The target is the flagellar assembly factor FliW from Eubacteriales.

Target sequence: MKIVFEKGLPGFENHKNFEISEIEENPKFKVVNSMDDKSVGFIAVSPFDIKKDYEIKLDADTINLLKIDKPEDVLLLNLVTLGKKLENSTVNLKAPLVMSVKNKLGVQLILQDDKYDIKEPLIGCGKDVSNF

Starting minibinder: GKEEKEKKIEEIMEQLEEKLEELLELVKNPRFRVNIKHLILLVKDSFFIFIAKKIFENFFEAMKEKNKDNEKIQKILEKIKKLFEELVKLLKSQ

This is the structural model for those sequences.
Amino acid sequence: MKIVFEKGLPGFENHKNFEISEIEENPKFKVVNSMDDKSVGFIAVSPFDIKKDYEIKLDADTINLLKIDKPEDVLLLNLVTLGKKLENSTVNLKAPLVMSVKNKLGVQLILQDDKYDIKEPLIGCGKDVSNF
Amino acid sequence: GKEEKEKKIEEIMEQLEEKLEELLELVKNPRFRVNIKHLILLVKDSFFIFIAKKIFENFFEAMKEKNKDNEKIQKILEKIKKLFEELVKLLKSQ
Repeated sequence: MKIVFEKGLPGFENHKNFEISEIEENPKFKVVNSMDDKSVGFIAVSPFDIKKDYEIKLDADTINLLKIDKPEDVLLLNLVTLGKKLENSTVNLKAPLVMSVKNKLGVQLILQDDKYDIKEPLIGCGKDVSNF
Repeated sequence: GKEEKEKKIEEIMEQLEEKLEELLELVKNPRFRVNIKHLILLVKDSFFIFIAKKIFENFFEAMKEKNKDNEKIQKILEKIKKLFEELVKLLKSQ
């Protein structure tokens, strides 16, 4: 699936064309790769696989940028930061990728409240990778 | 049996990690080095092998082009590709 991030991503503002790849054998994970520079890529997960009640409010500017008609047109992904060991990996829940699949547009938001962490454990407390 | 298959999987994962370490020693471009370091972490756990393979596929051709004059890198890249292919076959065969 190809998505245009017209403002790029933080640290990669010159990279606008991204491909999001599904992994059939591990469907909770996505690979987000720059089409402008194939050496730039990220691992992402649905925030709902990390926190069931994950919720964001989109302001009018974001709704207009992405041309969102309905809440169900929105796809959310959050970037994974790999630790020195896989079990130390985290998810940035404070900075979701917000996308319209219908319009193939995306933006990375930085949430202004303190509800979610930048370094949320990828594998929750008392879980292991086989349960994720 | 099943125990021999798991042993083979572990052997291929070890070879894959070794070849990725060799690649990291040769590659100078910082962005490719980040990708290789991520692959090294991911291939330590069979759970992440399919993700690792996808990441490798995304930059394989770019790395071959950027290092087209380095035969050692070319050979290592082709070996890594074959190791991933063998590993995925074993993981999917059950």

All structures and binding changes here are computed predictions, and none was observed in an experiment.

The first mutant, N35H+A62S, is predicted to destabilize the complex severely. The binder's H35 keeps the hydrogen bond N35 made to the backbone of target S39, while S62 gives up a faint contact with target K38, and binder I51 loses target I43. These small shifts hardly explain so large a drop.

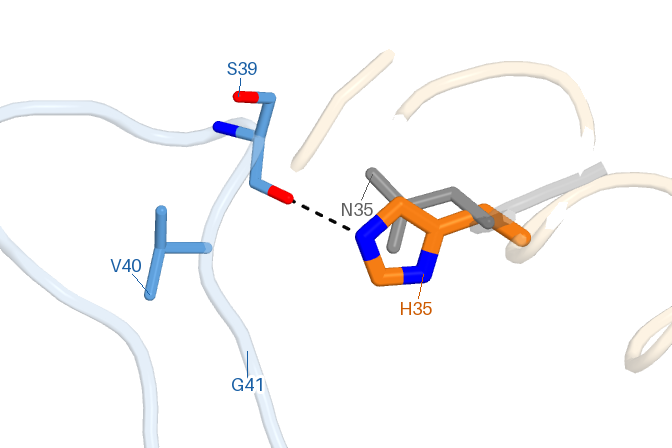
N35H near target S39, V40 and G41, with the old side chain in gray, the new one in orange and target residues in blue. Only one of the repeated predictions is pictured each time, with dashes for its possible hydrogen bonds; the description keeps to bonds found in a majority of the models.

With H38N+F47R, predicted binding is improved. N38 meets target L82, as the histidine did. R47 keeps the loop's backbone hydrogen bond to target N26, but trades target F29 and V129 for F132, which binder F48 now reaches too. Arginine may suit the aromatic ring and free carboxylate of this terminal residue, though either change could be responsible. This mutant becomes the current lead.

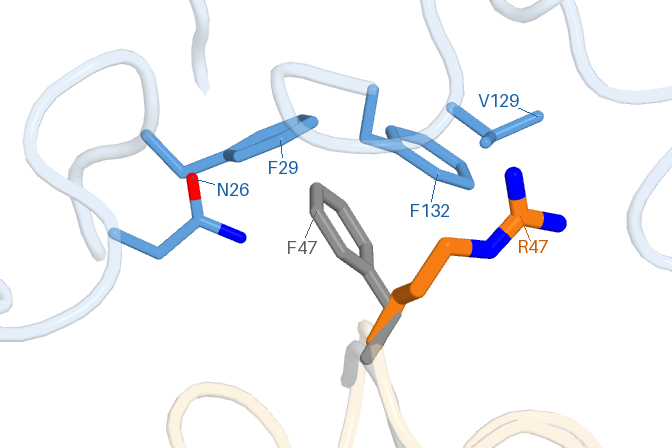
F47R with target N26, F29, V129 and F132.

E6K+R31H+F48L leaves predicted binding essentially unchanged. K6 is away from the interface, and H31 adds target F12 to its contacts with S39 and V40. The smaller L48 holds target L86 but loses F132, so gains and losses may cancel.

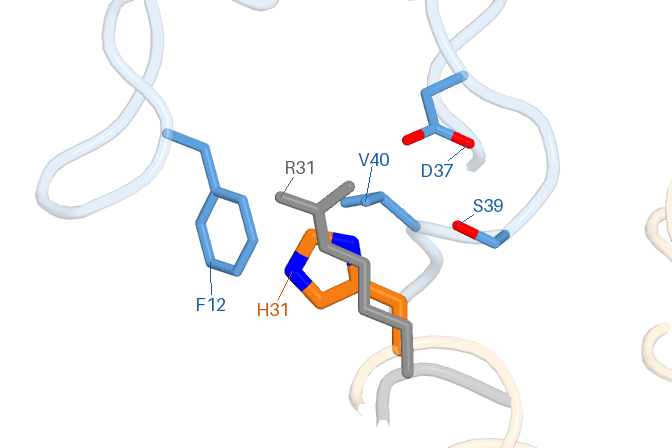
R31H beside target F12, D37, S39 and V40.

R47Q+K54A is a much poorer predicted binder. Q47 retains the backbone bond to target N26 but no longer reaches F132. In the binder's third helix, A54 touches target I23 in place of S21 and V31. Both changes remove a long, positive side chain, and either loss could matter.

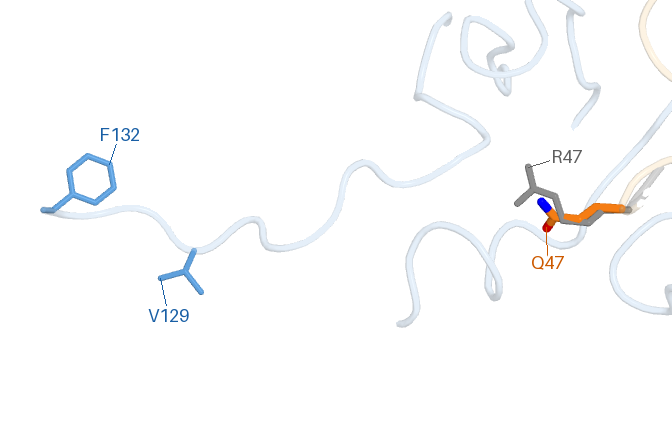
R47Q with target V129 and F132.

For R31H+L41T+Q94L, predicted binding is about the same. H31 again picks up target F12, and L94, at the binder's tip, has no lasting partner. Where L41 only brushed the target's 82–86 loop, T41 hydrogen-bonds to the backbone of G83 and K84. That gain may be offset elsewhere, as binder N58 loses its hydrogen bond to target N33.

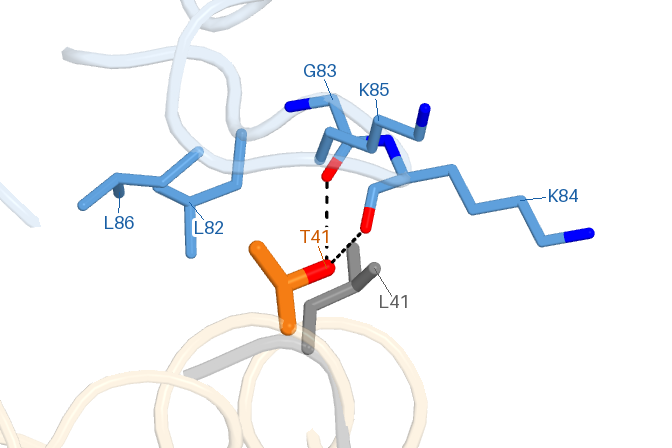
L41T along the target loop from L82 to L86.

E6K+R31H is predicted to neither stabilize nor destabilize the complex. Position 6 stays clear of the target, so the added contact between H31 and target F12 seems worth little here. The current lead remains H38N+F47R.

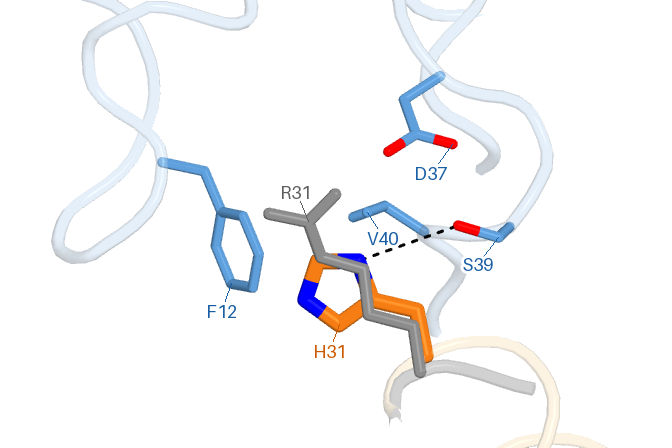
R31H and target F12, D37, S39 and V40.

Predicted binding is sharply reduced by N38E+L41A+F50Y. E38 all but loses target L82, A41 only grazes target G83, and Y50 lies against target E25 as the phenylalanine did. A charge beside a leucine and thinner coverage of the target loop are plausible costs, but the mutant cannot separate them.

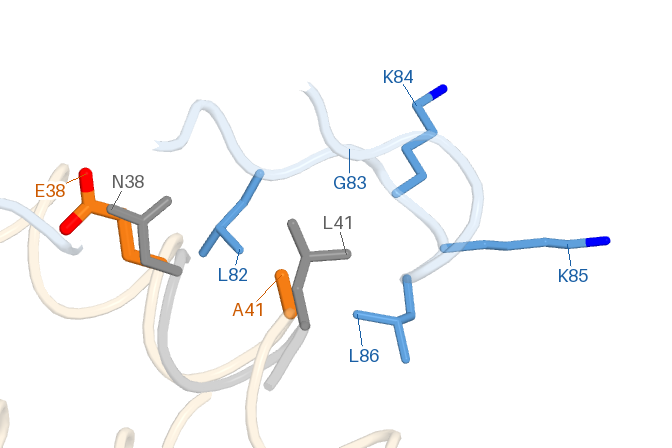
L41A and N38E facing target L82 through L86.

L41I+L42A+K92R is a poorer predicted binder. I41 settles against target L82 and G83, and R92 preserves the salt bridge to target E25. The clearest loss is in the binder's second helix, where A42 cannot reach target I43 and L82, probably leaving that hydrophobic patch underfilled.

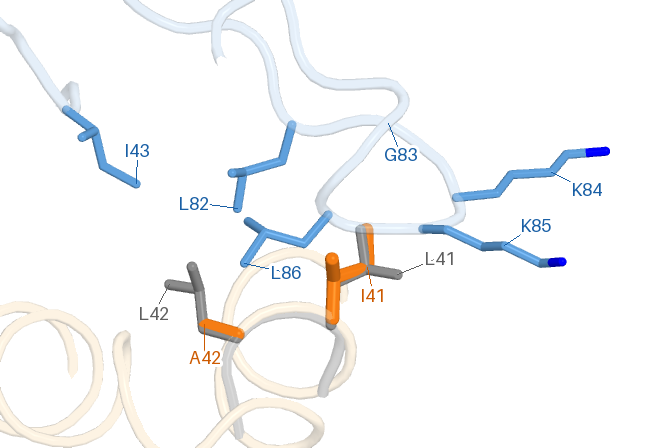
L41I and L42A with target I43 and L82 through L86.

R31S+L41D+K54F is predicted to destabilize the complex greatly, and the binder can no longer be placed reliably. The changes shorten the side chain that met target S39 and V40, put an acid by the 82–86 loop, and bring a bulky ring to S21 and V31. With the new contacts unknown, none can be singled out.

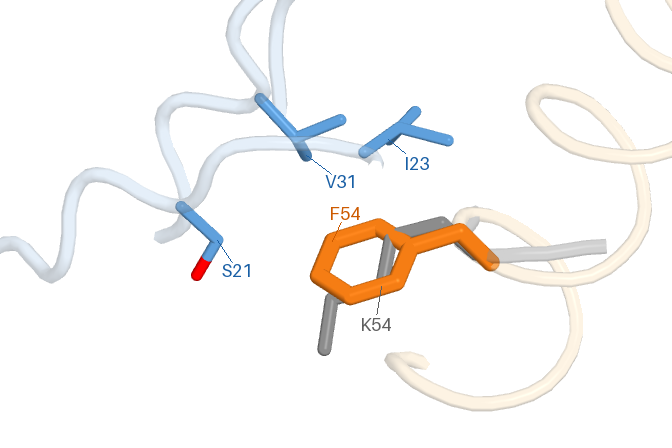
K54F with target S21, I23 and V31.

D45I+F48V also reduces predicted binding steeply and leaves the binder's position uncertain. In the current lead, both loop residues touch target L86, and F48 also meets F132. Two side chains that branch close to the backbone might distort this binder loop, and valine lacks the ring's reach.

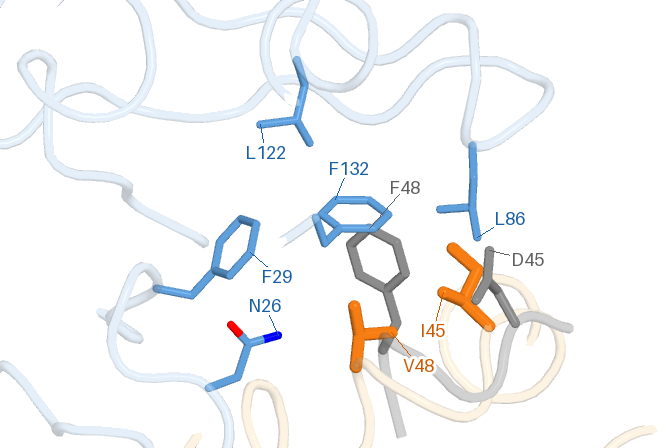
D45I and F48V, overlaid on the earlier design's pose, with target N26, F29, L86, L122 and F132.

L41T+D45Y+I51V is predicted to stabilize the complex. T41 again bonds to the backbone of target G83 and K84. Y45 extends the aspartate's contact with target L86 to V129 and hydrogen-bonds to E87 and the L86 backbone. V51 exchanges target I43 for N26 while keeping I23 and F29, and binder R47 gains a bond to the backbone of target S130. Tyrosine's ring and hydroxyl seem well matched to this partly polar surface, although no mutant tests it alone. All three changes enter the current lead.

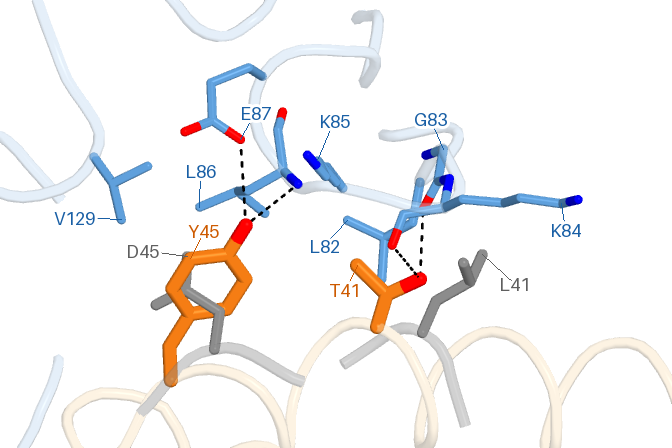
L41T and D45Y with target L82 through E87 and V129.

Adding R31Q+F48Y+F59H makes no appreciable difference to predicted binding. Q31 spans target F12, S39 and V40, and H59 bonds to the backbone of target K38. Y48 keeps target N26, F29 and L86, but swaps close packing with V129 and F132 for hydrogen bonds to their backbone. The new bonds may only repay the cost of shedding water.

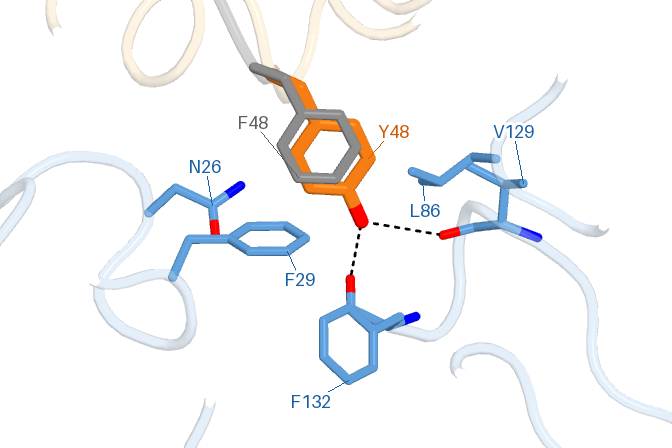
F48Y among target N26, F29, L86, V129 and F132.

F48N+V51L+I55V gives a far poorer predicted binder. N48 hydrogen-bonds to target N26 and F132 but abandons the hydrophobic F29, L86 and V129. L51 retains only target F29, V55 loses target V31, and binder Y45 slips off target L86. Polar bonds apparently cannot replace so much nonpolar contact.

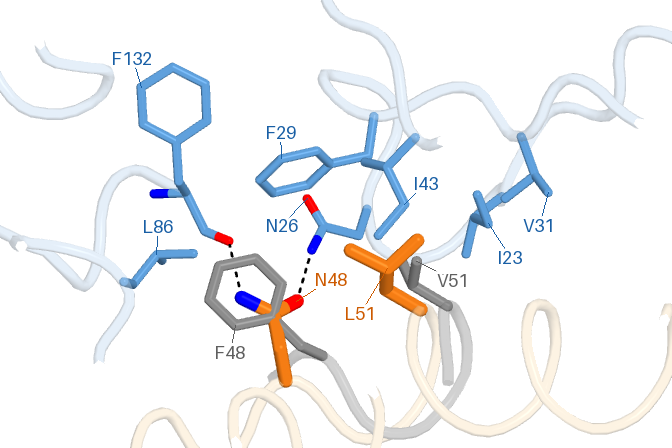
F48N and V51L with target I23, N26, F29, V31, I43, L86 and F132.

Predicted binding is improved by E6K+R31H+K92R. K6 remains off the interface, while H31 covers target S39 and V40 as well as F12. In the binder's fourth helix, R92 forms a salt bridge with target E25, which K92 now scarcely reached. Since E6K+R31H was neutral earlier, the bridge is a tempting explanation, but that test used a different lead. This mutant takes over as the current lead.

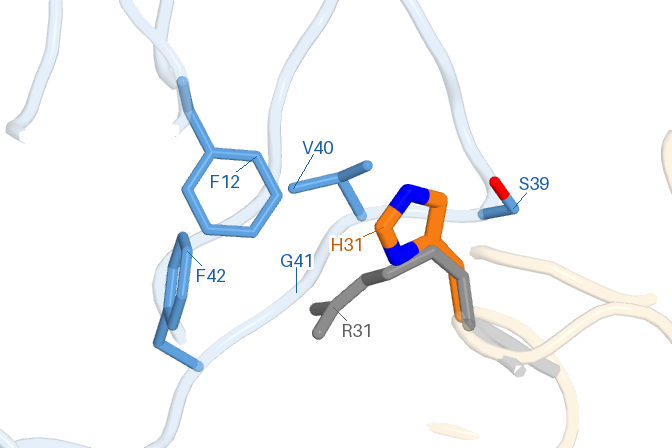
R31H next to target F12, S39, V40, G41 and F42.

L42Y+R47G+F50W is predicted to destabilize the complex heavily, with no dependable binding arrangement. Glycine removes the side chain that lay along target S130 and F132 and may loosen the binder's loop. The larger rings at 42 and 50 could also crowd target L82 and E25.

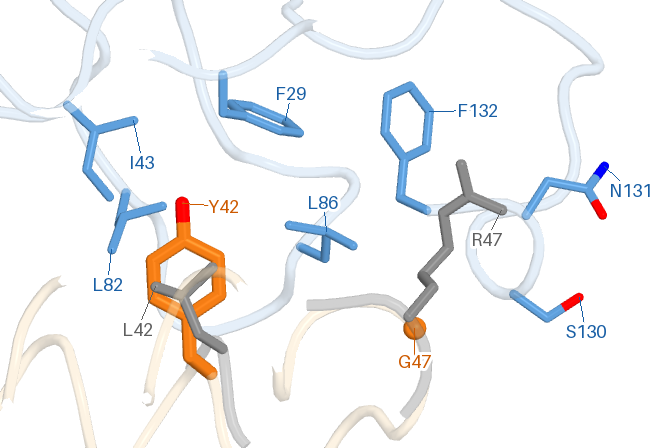
R47G and L42Y with target F29, I43, L82, L86, S130, N131 and F132.

With H31M+K54E, predicted binding is reduced. M31 keeps the histidine's target partners, and E54 still meets target S21, I23 and V31, even adding a hydrogen bond to S21. The contacts do not explain the decline, though repulsion between E54 and nearby target E19 might.

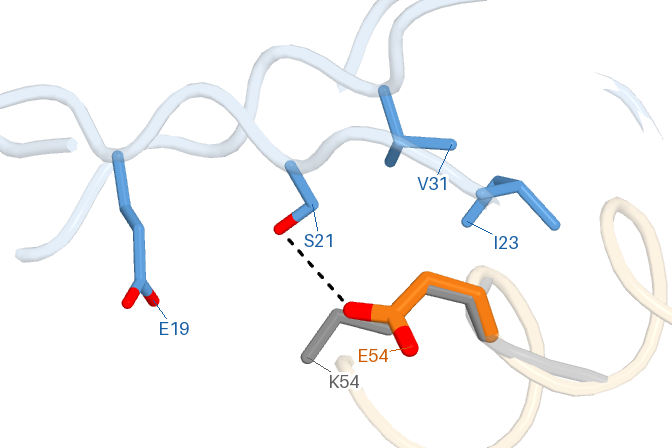
K54E with target E19, S21, I23 and V31.

L42N+K54L+I55A is a much weaker predicted binder, and how it would dock is unclear. It strips hydrophobic bulk from the positions facing target L82, V31 and I43, and removes the charge at 54. These losses may add up.

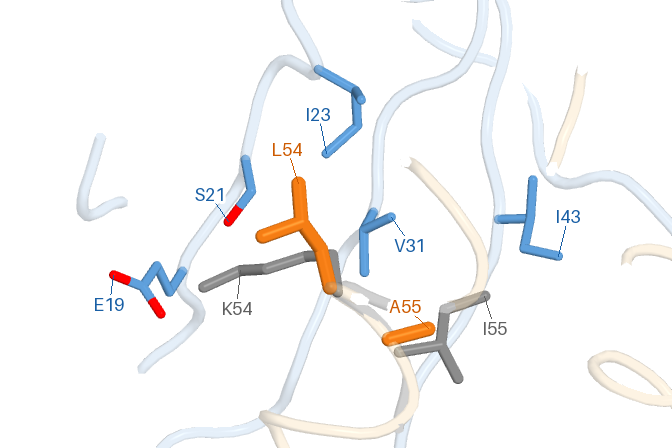
K54L and I55A, superimposed on the earlier design's pose, with target E19, S21, I23, V31 and I43.

K28E+S46A leaves predicted binding where it was. Both positions are in binder loops, and neither makes a persistent target contact before or after. The current lead stands.

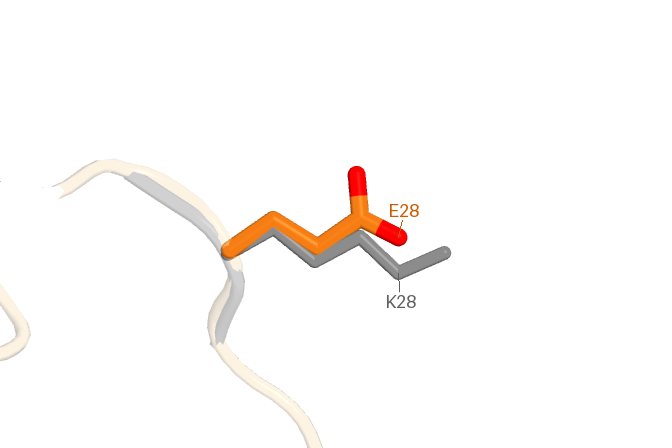
K28E, with no target residue near enough to draw.

The best design overall carries E6K+R31H+H38N+L41T+D45Y+F47R+I51V+K92R. It is a far better predicted binder than the start, with a confidently modelled interface.

Final sequence: GKEEKKKKIEEIMEQLEEKLEELLELVKNPHFRVNIKNLITLVKYSRFIFVAKKIFENFFEAMKEKNKDNEKIQKILEKIKKLFEELVKLLRSQ

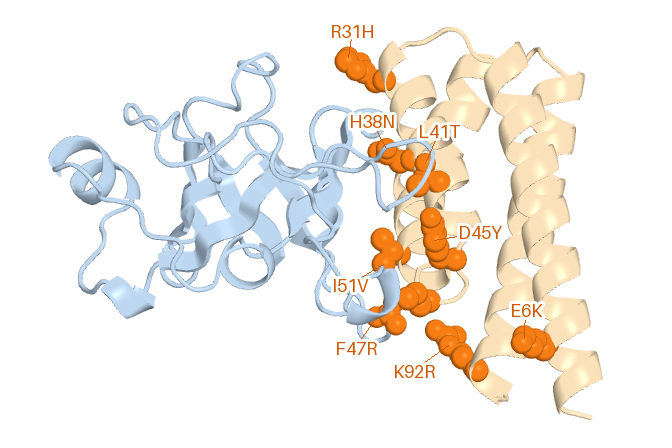
The final complex, with the target in pale blue, the binder in pale orange and changed side chains as orange spheres.

The predictions favor a hydrophobic center bordered by side chains that bond to the target's exposed backbone. In the center, binder F48 covers target F29, L86, V129 and F132, with L42 against L82, V51 against I23 and F29, and I55 against V31 and I43. At the border, they favor threonine at binder position 41 for the backbone of target G83 and K84, tyrosine at 45 for L86 and V129, and arginine at 47 for S130 and F132. Small polar residues at binder positions 35 and 38 meet target S39 and L82, while long, positive side chains suit 54, near target E19, and 92, opposite E25. Binder position 31 accepts several residues, and 6, 28, 46 and 94 appear to matter little.

Because the changes came in groups, the cautions are inferences too. The predictions argue against small polar residues at 48, shrinking 42 or 55, giving up the arginine at 47 or the lysine at 54, and placing acids at 38 or 41. An extra hydrogen bond is a poor trade if it costs hydrophobic contact.